User: The target is a hemerythrin-like domain-containing protein from Nitrosomonadales, possibly a single domain of it. The site spans two helical stretches and the loops that follow them.
Target sequence: MRLQWSDSLSIGNAQMDSDHRNLLGIMSTVEHALRSGNGQILSQTFQRLVDGVGIHFANEERLAKTIDLPFDNHRKMNLYLQQELEHMRIELDAKNGVWSDGAIEHFSHCLKNWMAAHIGRDERLLKPALTAQPYDLKP
Starting nanobody: DVQLQESGGGLVQAGGSLRLSCAASGSTSEFVMRGWWRQAPGKEREFVARITLGKRTKLADSVKGRFTISIDSAENTLALQMNRLKPEDTAVYYCFAVGDRLYWGQGTQVTVSS

Modelled complex:
Amino acid sequence: MRLQWSDSLSIGNAQMDSDHRNLLGIMSTVEHALRSGNGQILSQTFQRLVDGVGIHFANEERLAKTIDLPFDNHRKMNLYLQQELEHMRIELDAKNGVWSDGAIEHFSHCLKNWMAAHIGRDERLLKPALTAQPYDLKP
Amino acid sequence: DVQLQESGGGLVQAGGSLRLSCAASGSTSEFVMRGWWRQAPGKEREFVARITLGKRTKLADSVKGRFTISIDSAENTLALQMNRLKPEDTAVYYCFAVGDRLYWGQGTQVTVSS
Repeated sequence: MRLQWSDSLSIGNAQMDSDHRNLLGIMSTVEHALRSGNGQILSQTFQRLVDGVGIHFANEERLAKTIDLPFDNHRKMNLYLQQELEHMRIELDAKNGVWSDGAIEHFSHCLKNWMAAHIGRDERLLKPALTAQPYDLKP
Repeated sequence: DVQLQESGGGLVQAGGSLRLSCAASGSTSEFVMRGWWRQAPGKEREFVARITLGKRTKLADSVKGRFTISIDSAENTLALQMNRLKPEDTAVYYCFAVGDRLYWGQGTQVTVSS
């Protein structure tokens, strides 16, 4: 599955849409580094992904608090997703740039599914709540 | 599937009160937020009020101090108590609920005469 930004992914909030667009861009650079076999570039771009996800999840929680949206289940899933991402980072670092075509395809699929699941969850939870009341609240 | 139905609309003199209710035909266990929008003839829809699962409320500035939003736990119905009504409150009032998607009611007419 190829995941690229399109306007159909918008959930109607400028910060969330910007975060999702940025994360998709970083993920593309991670996938390129993975397929090129460059362990140093992969480590650097993967760290950018981890950092960007942390910032984005904090922004999600801030938005949810601003609109009084219950967030406990989404936070639990966000933590789960961060754990999955960290596990991938550790495993890739341990391979030290030496991985098979099978491993490349496995990690590429995991990353794409990881992002698609997150964006889909935001669409199902955040977008209806933002639509139901005045939104685009400041951080 | 969930359907929302408003009741309690009608004609009232300025300064009077009305209480709107909104019932759901199905499970409400997934709802995280419920509320009201209104639309006056020839105008865009206007947010009125909403209440969350944790009972935190938000009201539009134009109705603060006059309207109260609540959930009747015994009937599991959404209510909007409208006091000190003005002619500018005349509109069709729509309830909504947020769950797995945004649900809307059919609307109920409120007419405030001078």
How do they meet?

Expert: All structures and binding outcomes here are computed, not measured. Numbering runs sequentially along each chain, without an antibody scheme. The nanobody's CDR2 surrounds target Asp68, while CDR1 meets target Leu69, Pro70 and Gln133. CDR3 and framework residues Trp37 and Phe47 cover the target stretch from Pro128 to Pro134.

User: Say we put T52Y into the binder. Gain, loss, or no real change in binding?

Expert: A predicted loss. Thr52 in CDR2 rests against target Asp68, and with tyrosine there is no reliable bound arrangement. The ring may be too large.

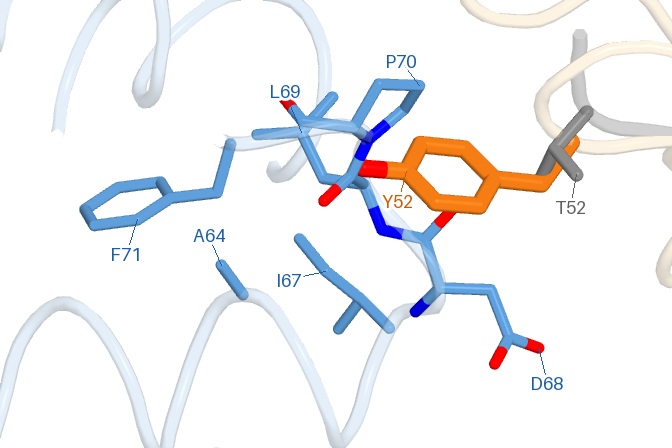
T52Y overlaid on the earlier pose near target Ile67, Asp68 and Leu69, with the old side chain gray, the new one orange and target residues blue. The close-ups each come from a single predicted structure, whose polar contacts are dashed; the text counts only contacts that most of the models share.

User: Does T52I weaken or strengthen binding?

Expert: It weakens predicted binding, leaving the placement uncertain. Isoleucine is branched like threonine but lacks its hydroxyl, so both replacements suggest that a small polar group suits target Asp68.

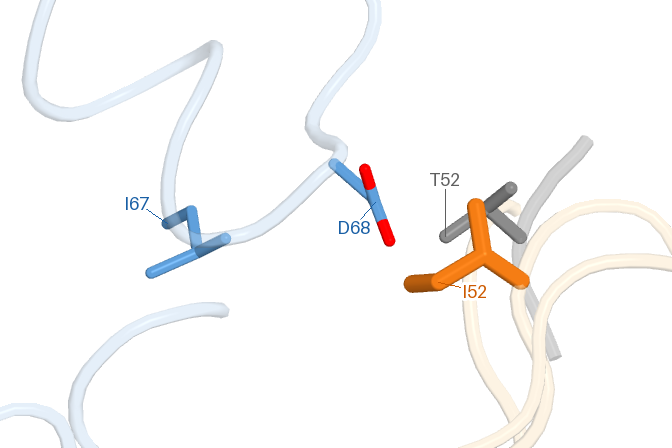
T52I beside target Ile67 and Asp68.

User: How would you characterise the impact of R50Q+V98R+L102M on the bound state?

Expert: It is predicted to be destabilised. Arg50 in CDR2 forms a salt bridge with target Asp68 and hydrogen bonds with Gln133 and the Ile67 backbone. In CDR3, Val98 touches target Pro128 and Ala129, and Leu102 touches target Thr131 and Ala132. The variant has no dependable pose, and no single mutation can be blamed.

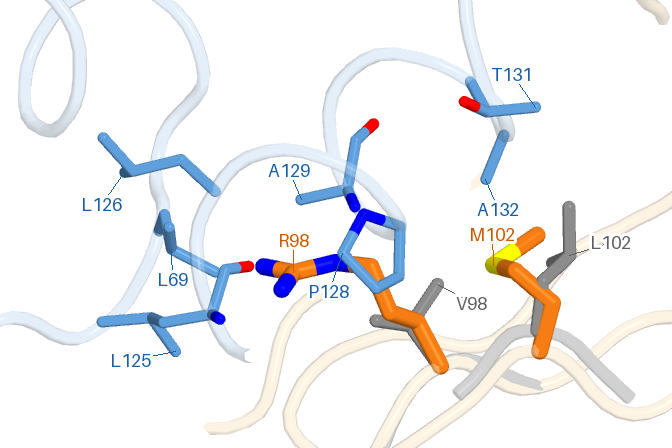
V98R+L102M overlaid on the earlier pose near target Pro128, Ala129, Thr131 and Ala132.

User: Say we make R50L alone. Gain, loss, or no real change?

Expert: A computed loss, with no clear docking. Leucine cannot reproduce arginine's polar bonds to the target, which probably accounts for it.

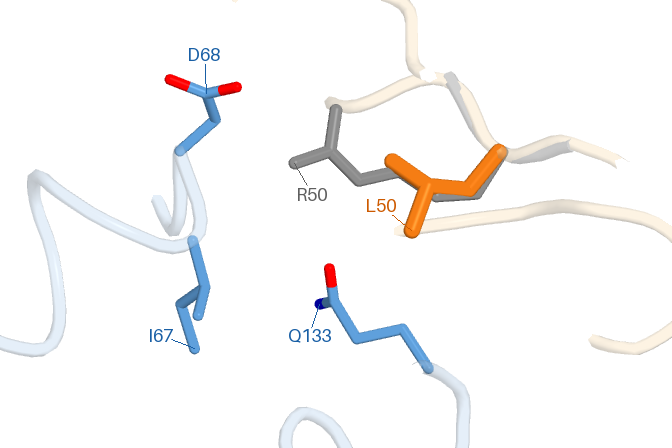
R50L overlaid on the earlier pose near target Ile67, Asp68 and Gln133.

User: Does V32W+K58L+R101K weaken or strengthen binding?

Expert: It strengthens predicted binding, making this variant the current lead. In CDR1, Val32 touches only target Leu69 and Pro70, whereas tryptophan also reaches Ile67, Asp68 and Ala129. Binder positions 58 and 101 merely graze the target before and after.

Elsewhere, Trp37 gains contact with target Pro134 and Thr52 gains a hydrogen bond to target Asp68, while Arg50 loses its links to target Ile67 and Asp68. The broad ring plausibly helps, but its effect is not isolated.

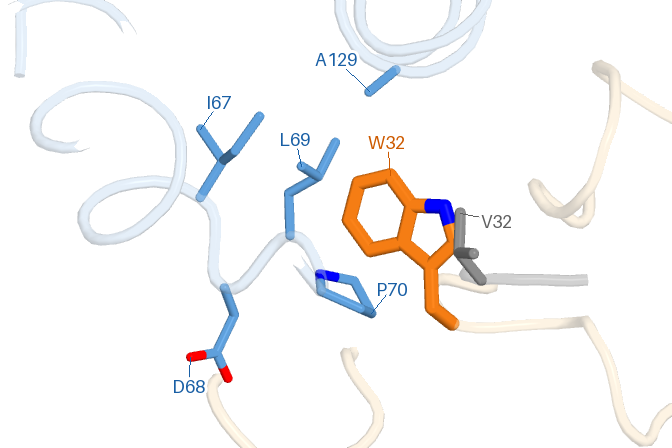
V32W beside target Ile67, Asp68, Leu69, Pro70 and Ala129.

User: How does W32Y+M33Q+R56K affect the bound state?

Expert: The modelled complex is stabilised, and these mutations join the current lead. Tyr32 keeps only the contacts with target Leu69 and Pro70. Where Met33 leans on target Gln133, glutamine's amide makes a hydrogen bond. Lys56 preserves arginine's salt bridge to target Asp68 and adds a hydrogen bond to the target's Lys65 backbone.

Leu58 now meets target Pro134 as Trp37 releases it, and Val98 leaves target Pro128. The new polar bonds may outweigh the lost packing.

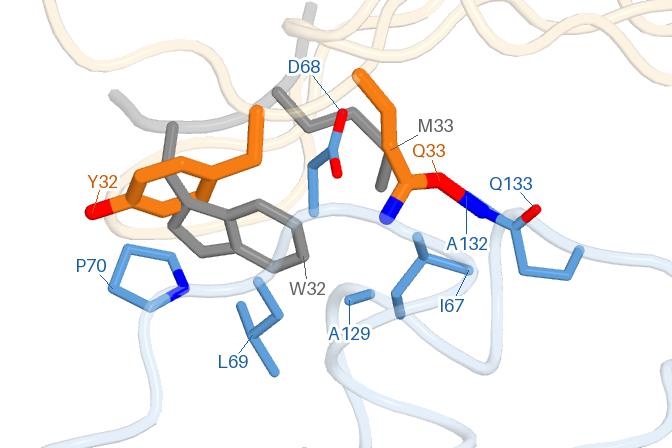
W32Y+M33Q near target Ile67, Leu69, Pro70 and Gln133.

User: Say we introduce G54I. Gain, loss, or no real change?

Expert: A large predicted loss. The backbone of Gly54 in CDR2 hydrogen-bonds to target Asp68, and the variant cannot be placed reliably. A branched side chain may crowd or distort this turn.

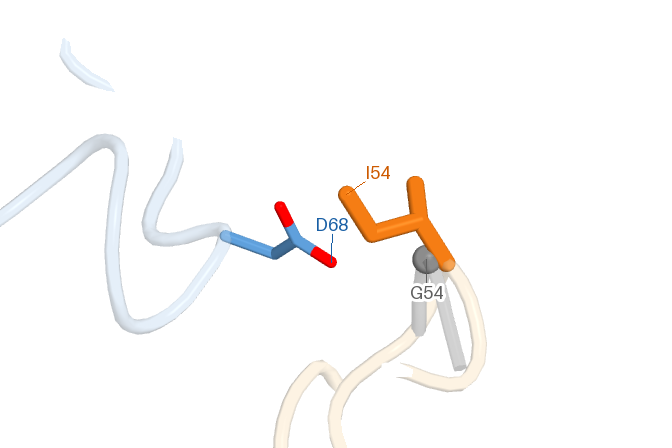
G54I overlaid on the earlier pose beside target Asp68.

User: Does D100E weaken or strengthen binding?

Expert: Neither; predicted binding is steady, so the current lead keeps Asp100. Neither acidic side chain makes lasting target contact from this CDR3 position.

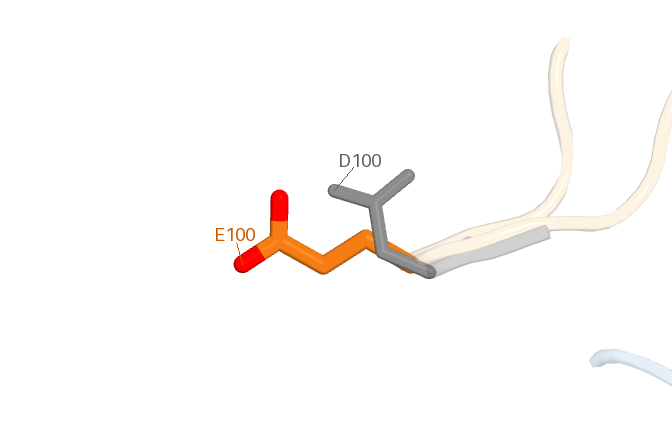
D100E, with no target residue close enough to draw.

User: What is the impact of L53I+L58V+L102M on the bound state?

Expert: It is strongly destabilised in the prediction, with no convincing pose. Leu53 only brushes target Asp68, but Leu58 sits against target Pro134 and Leu102 against target Thr131 and Ala132. Even conservative changes of shape may spoil that fit, though their effects cannot be separated.

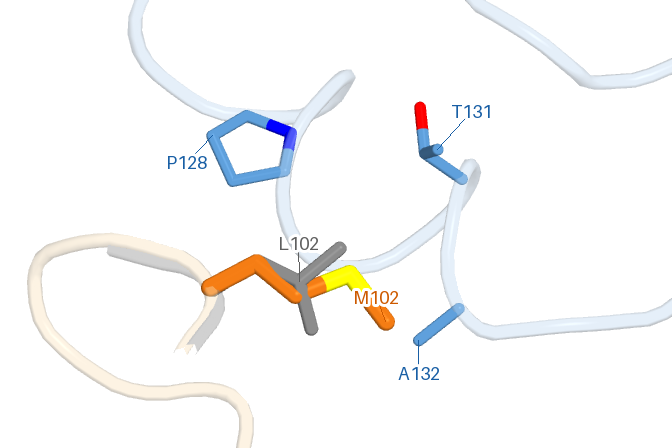
L102M overlaid on the earlier pose near target Pro128, Thr131 and Ala132.

User: Say we engineer in Q33W+L53Y+F96I. Gain, loss, or no real change?

Expert: A large computed loss, and the docking becomes uncertain. The variant replaces the amide bonded to target Gln133, adds bulk near target Asp68 and removes the CDR3 ring lying on target Ala132. Any of these could contribute.

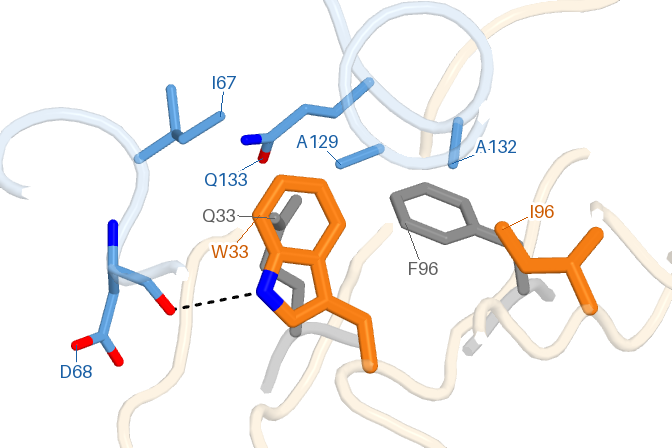
Q33W+F96I near target Ile67, Ala132 and Gln133.

User: Does R50T weaken or strengthen binding?

Expert: It greatly weakens predicted binding, and no trustworthy pose remains. In the current lead, Arg50 lies against target Gln133 and hydrogen-bonds to it. Threonine is probably too short to do so, suggesting that arginine matters even without its original salt bridge.

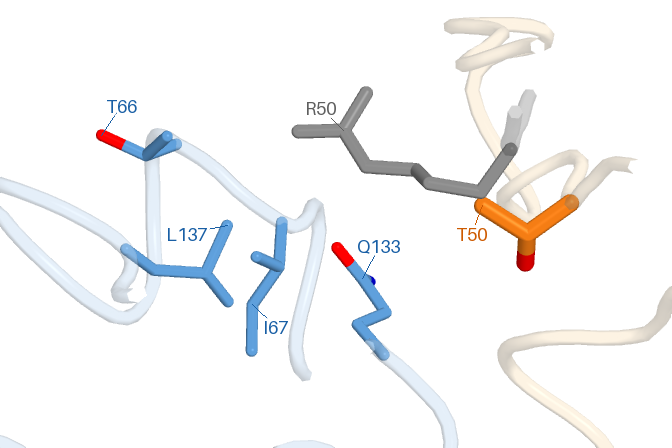
R50T near target Thr66, Ile67, Gln133 and Leu137.

User: How would you characterise the effect of G99R on the bound state?

Expert: It is predicted to be stabilised, so Arg99 enters the current lead. Neither glycine nor arginine at this CDR3 position touches the target consistently, so direct contacts do not explain the gain.

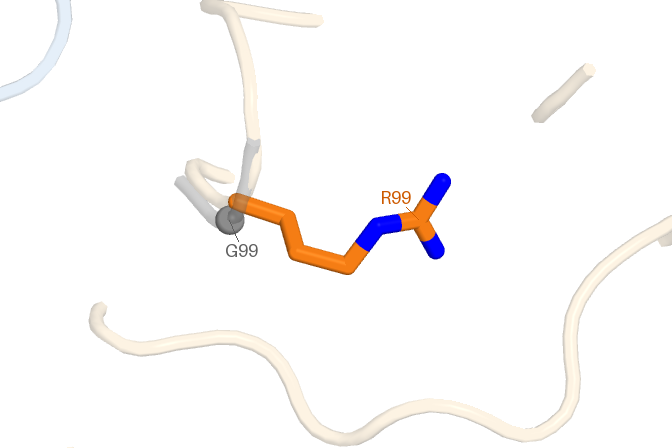
G99R, with no target residue near enough to show.

User: Say we add Y32L+K55N+L102W. Gain, loss, or no real change?

Expert: A large loss is expected, with no well-defined complex. Tyr32 covers target Leu69 and Pro70, Lys55 skims target Asp68, and Leu102 fits against target Thr131 and Ala132. Losing a ring at one patch while adding one at another may disrupt packing.

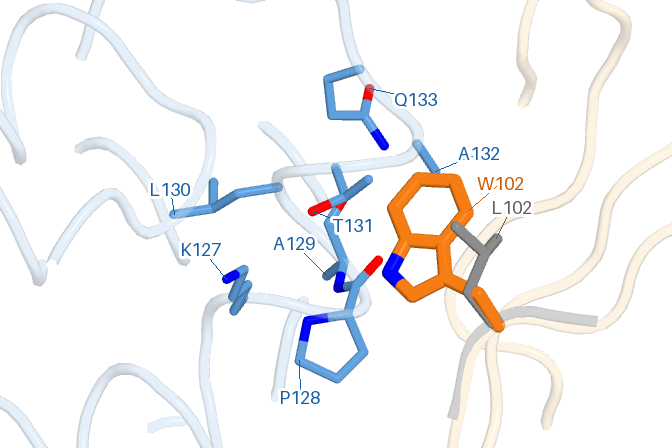
L102W overlaid on the earlier pose near target Pro128, Thr131 and Ala132.

User: Does Q33V+T52H+V98I weaken or strengthen binding?

Expert: It sharply weakens modelled binding and leaves the pose unresolved. In the current lead, Gln33 now hydrogen-bonds to the target's Ile67 backbone, Thr52 hydrogen-bonds to target Asp68, and Val98 touches target Ala129. Valine has no amide to offer, and the other two replacements add bulk, so lost bonding and crowding are both plausible.

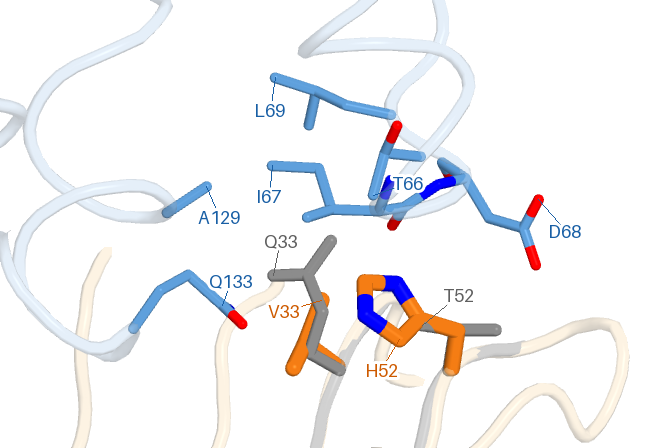
Q33V+T52H overlaid on the earlier pose near target Ile67, Asp68 and Gln133.

User: What does Y32V+Q33G+K55D do to the bound state?

Expert: It is predicted to be greatly destabilised, without a reliable placement. The variant loses the ring on target Leu69 and Pro70 and the amide bonded to target Ile67. It also puts a negative charge near target Asp68, which may repel it.

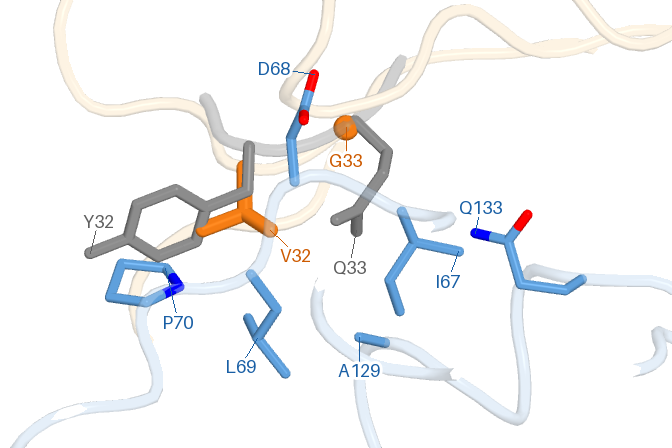
Y32V+Q33G overlaid on the earlier pose near target Ile67, Leu69 and Pro70.

User: Which design is best overall?

Expert: The one carrying V32Y+M33Q+R56K+K58L+G99R+R101K relative to the start. Its predicted binding is far better, with moderate confidence in the interface.
Final sequence: DVQLQESGGGLVQAGGSLRLSCAASGSTSEFYQRGWWRQAPGKEREFVARITLGKKTLLADSVKGRFTISIDSAENTLALQMNRLKPEDTAVYYCFAVRDKLYWGQGTQVTVSS

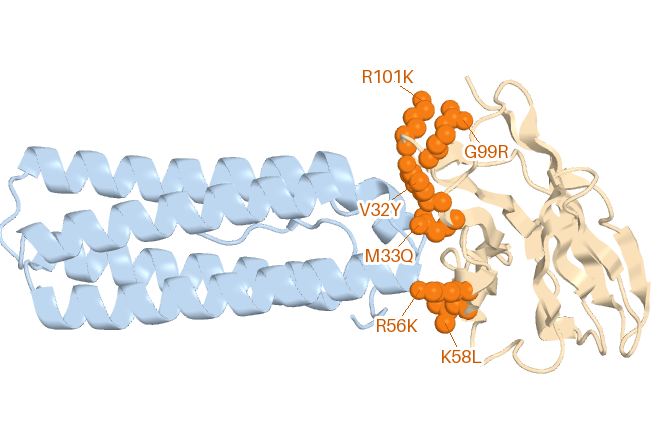
The final complex, with the target pale blue, the binder pale orange and side chains that differ from the start as orange spheres.

User: What does this target want from a binder?

Expert: Around target Lys65 to Asp68, the predictions favor polar partners: an amide at binder position 33, a small hydroxyl-bearing residue at 52, glycine at 54 and a positive charge at 56. They also favor the long, polar Arg50 against target Gln133.

Nonpolar packing carries the rest: an aromatic residue at binder position 32 on target Leu69 and Pro70, Phe47 and Leu58 on target Pro134, and Trp37, Phe96, Val98 and Leu102 along target Ala129 to Ala132. Arg99 is favored without an evident contact.

The predictions argue against bulk at binder positions 52 and 54 and against shortening Arg50. Every variant replacing Leu102 also fares worse, though always alongside other mutations.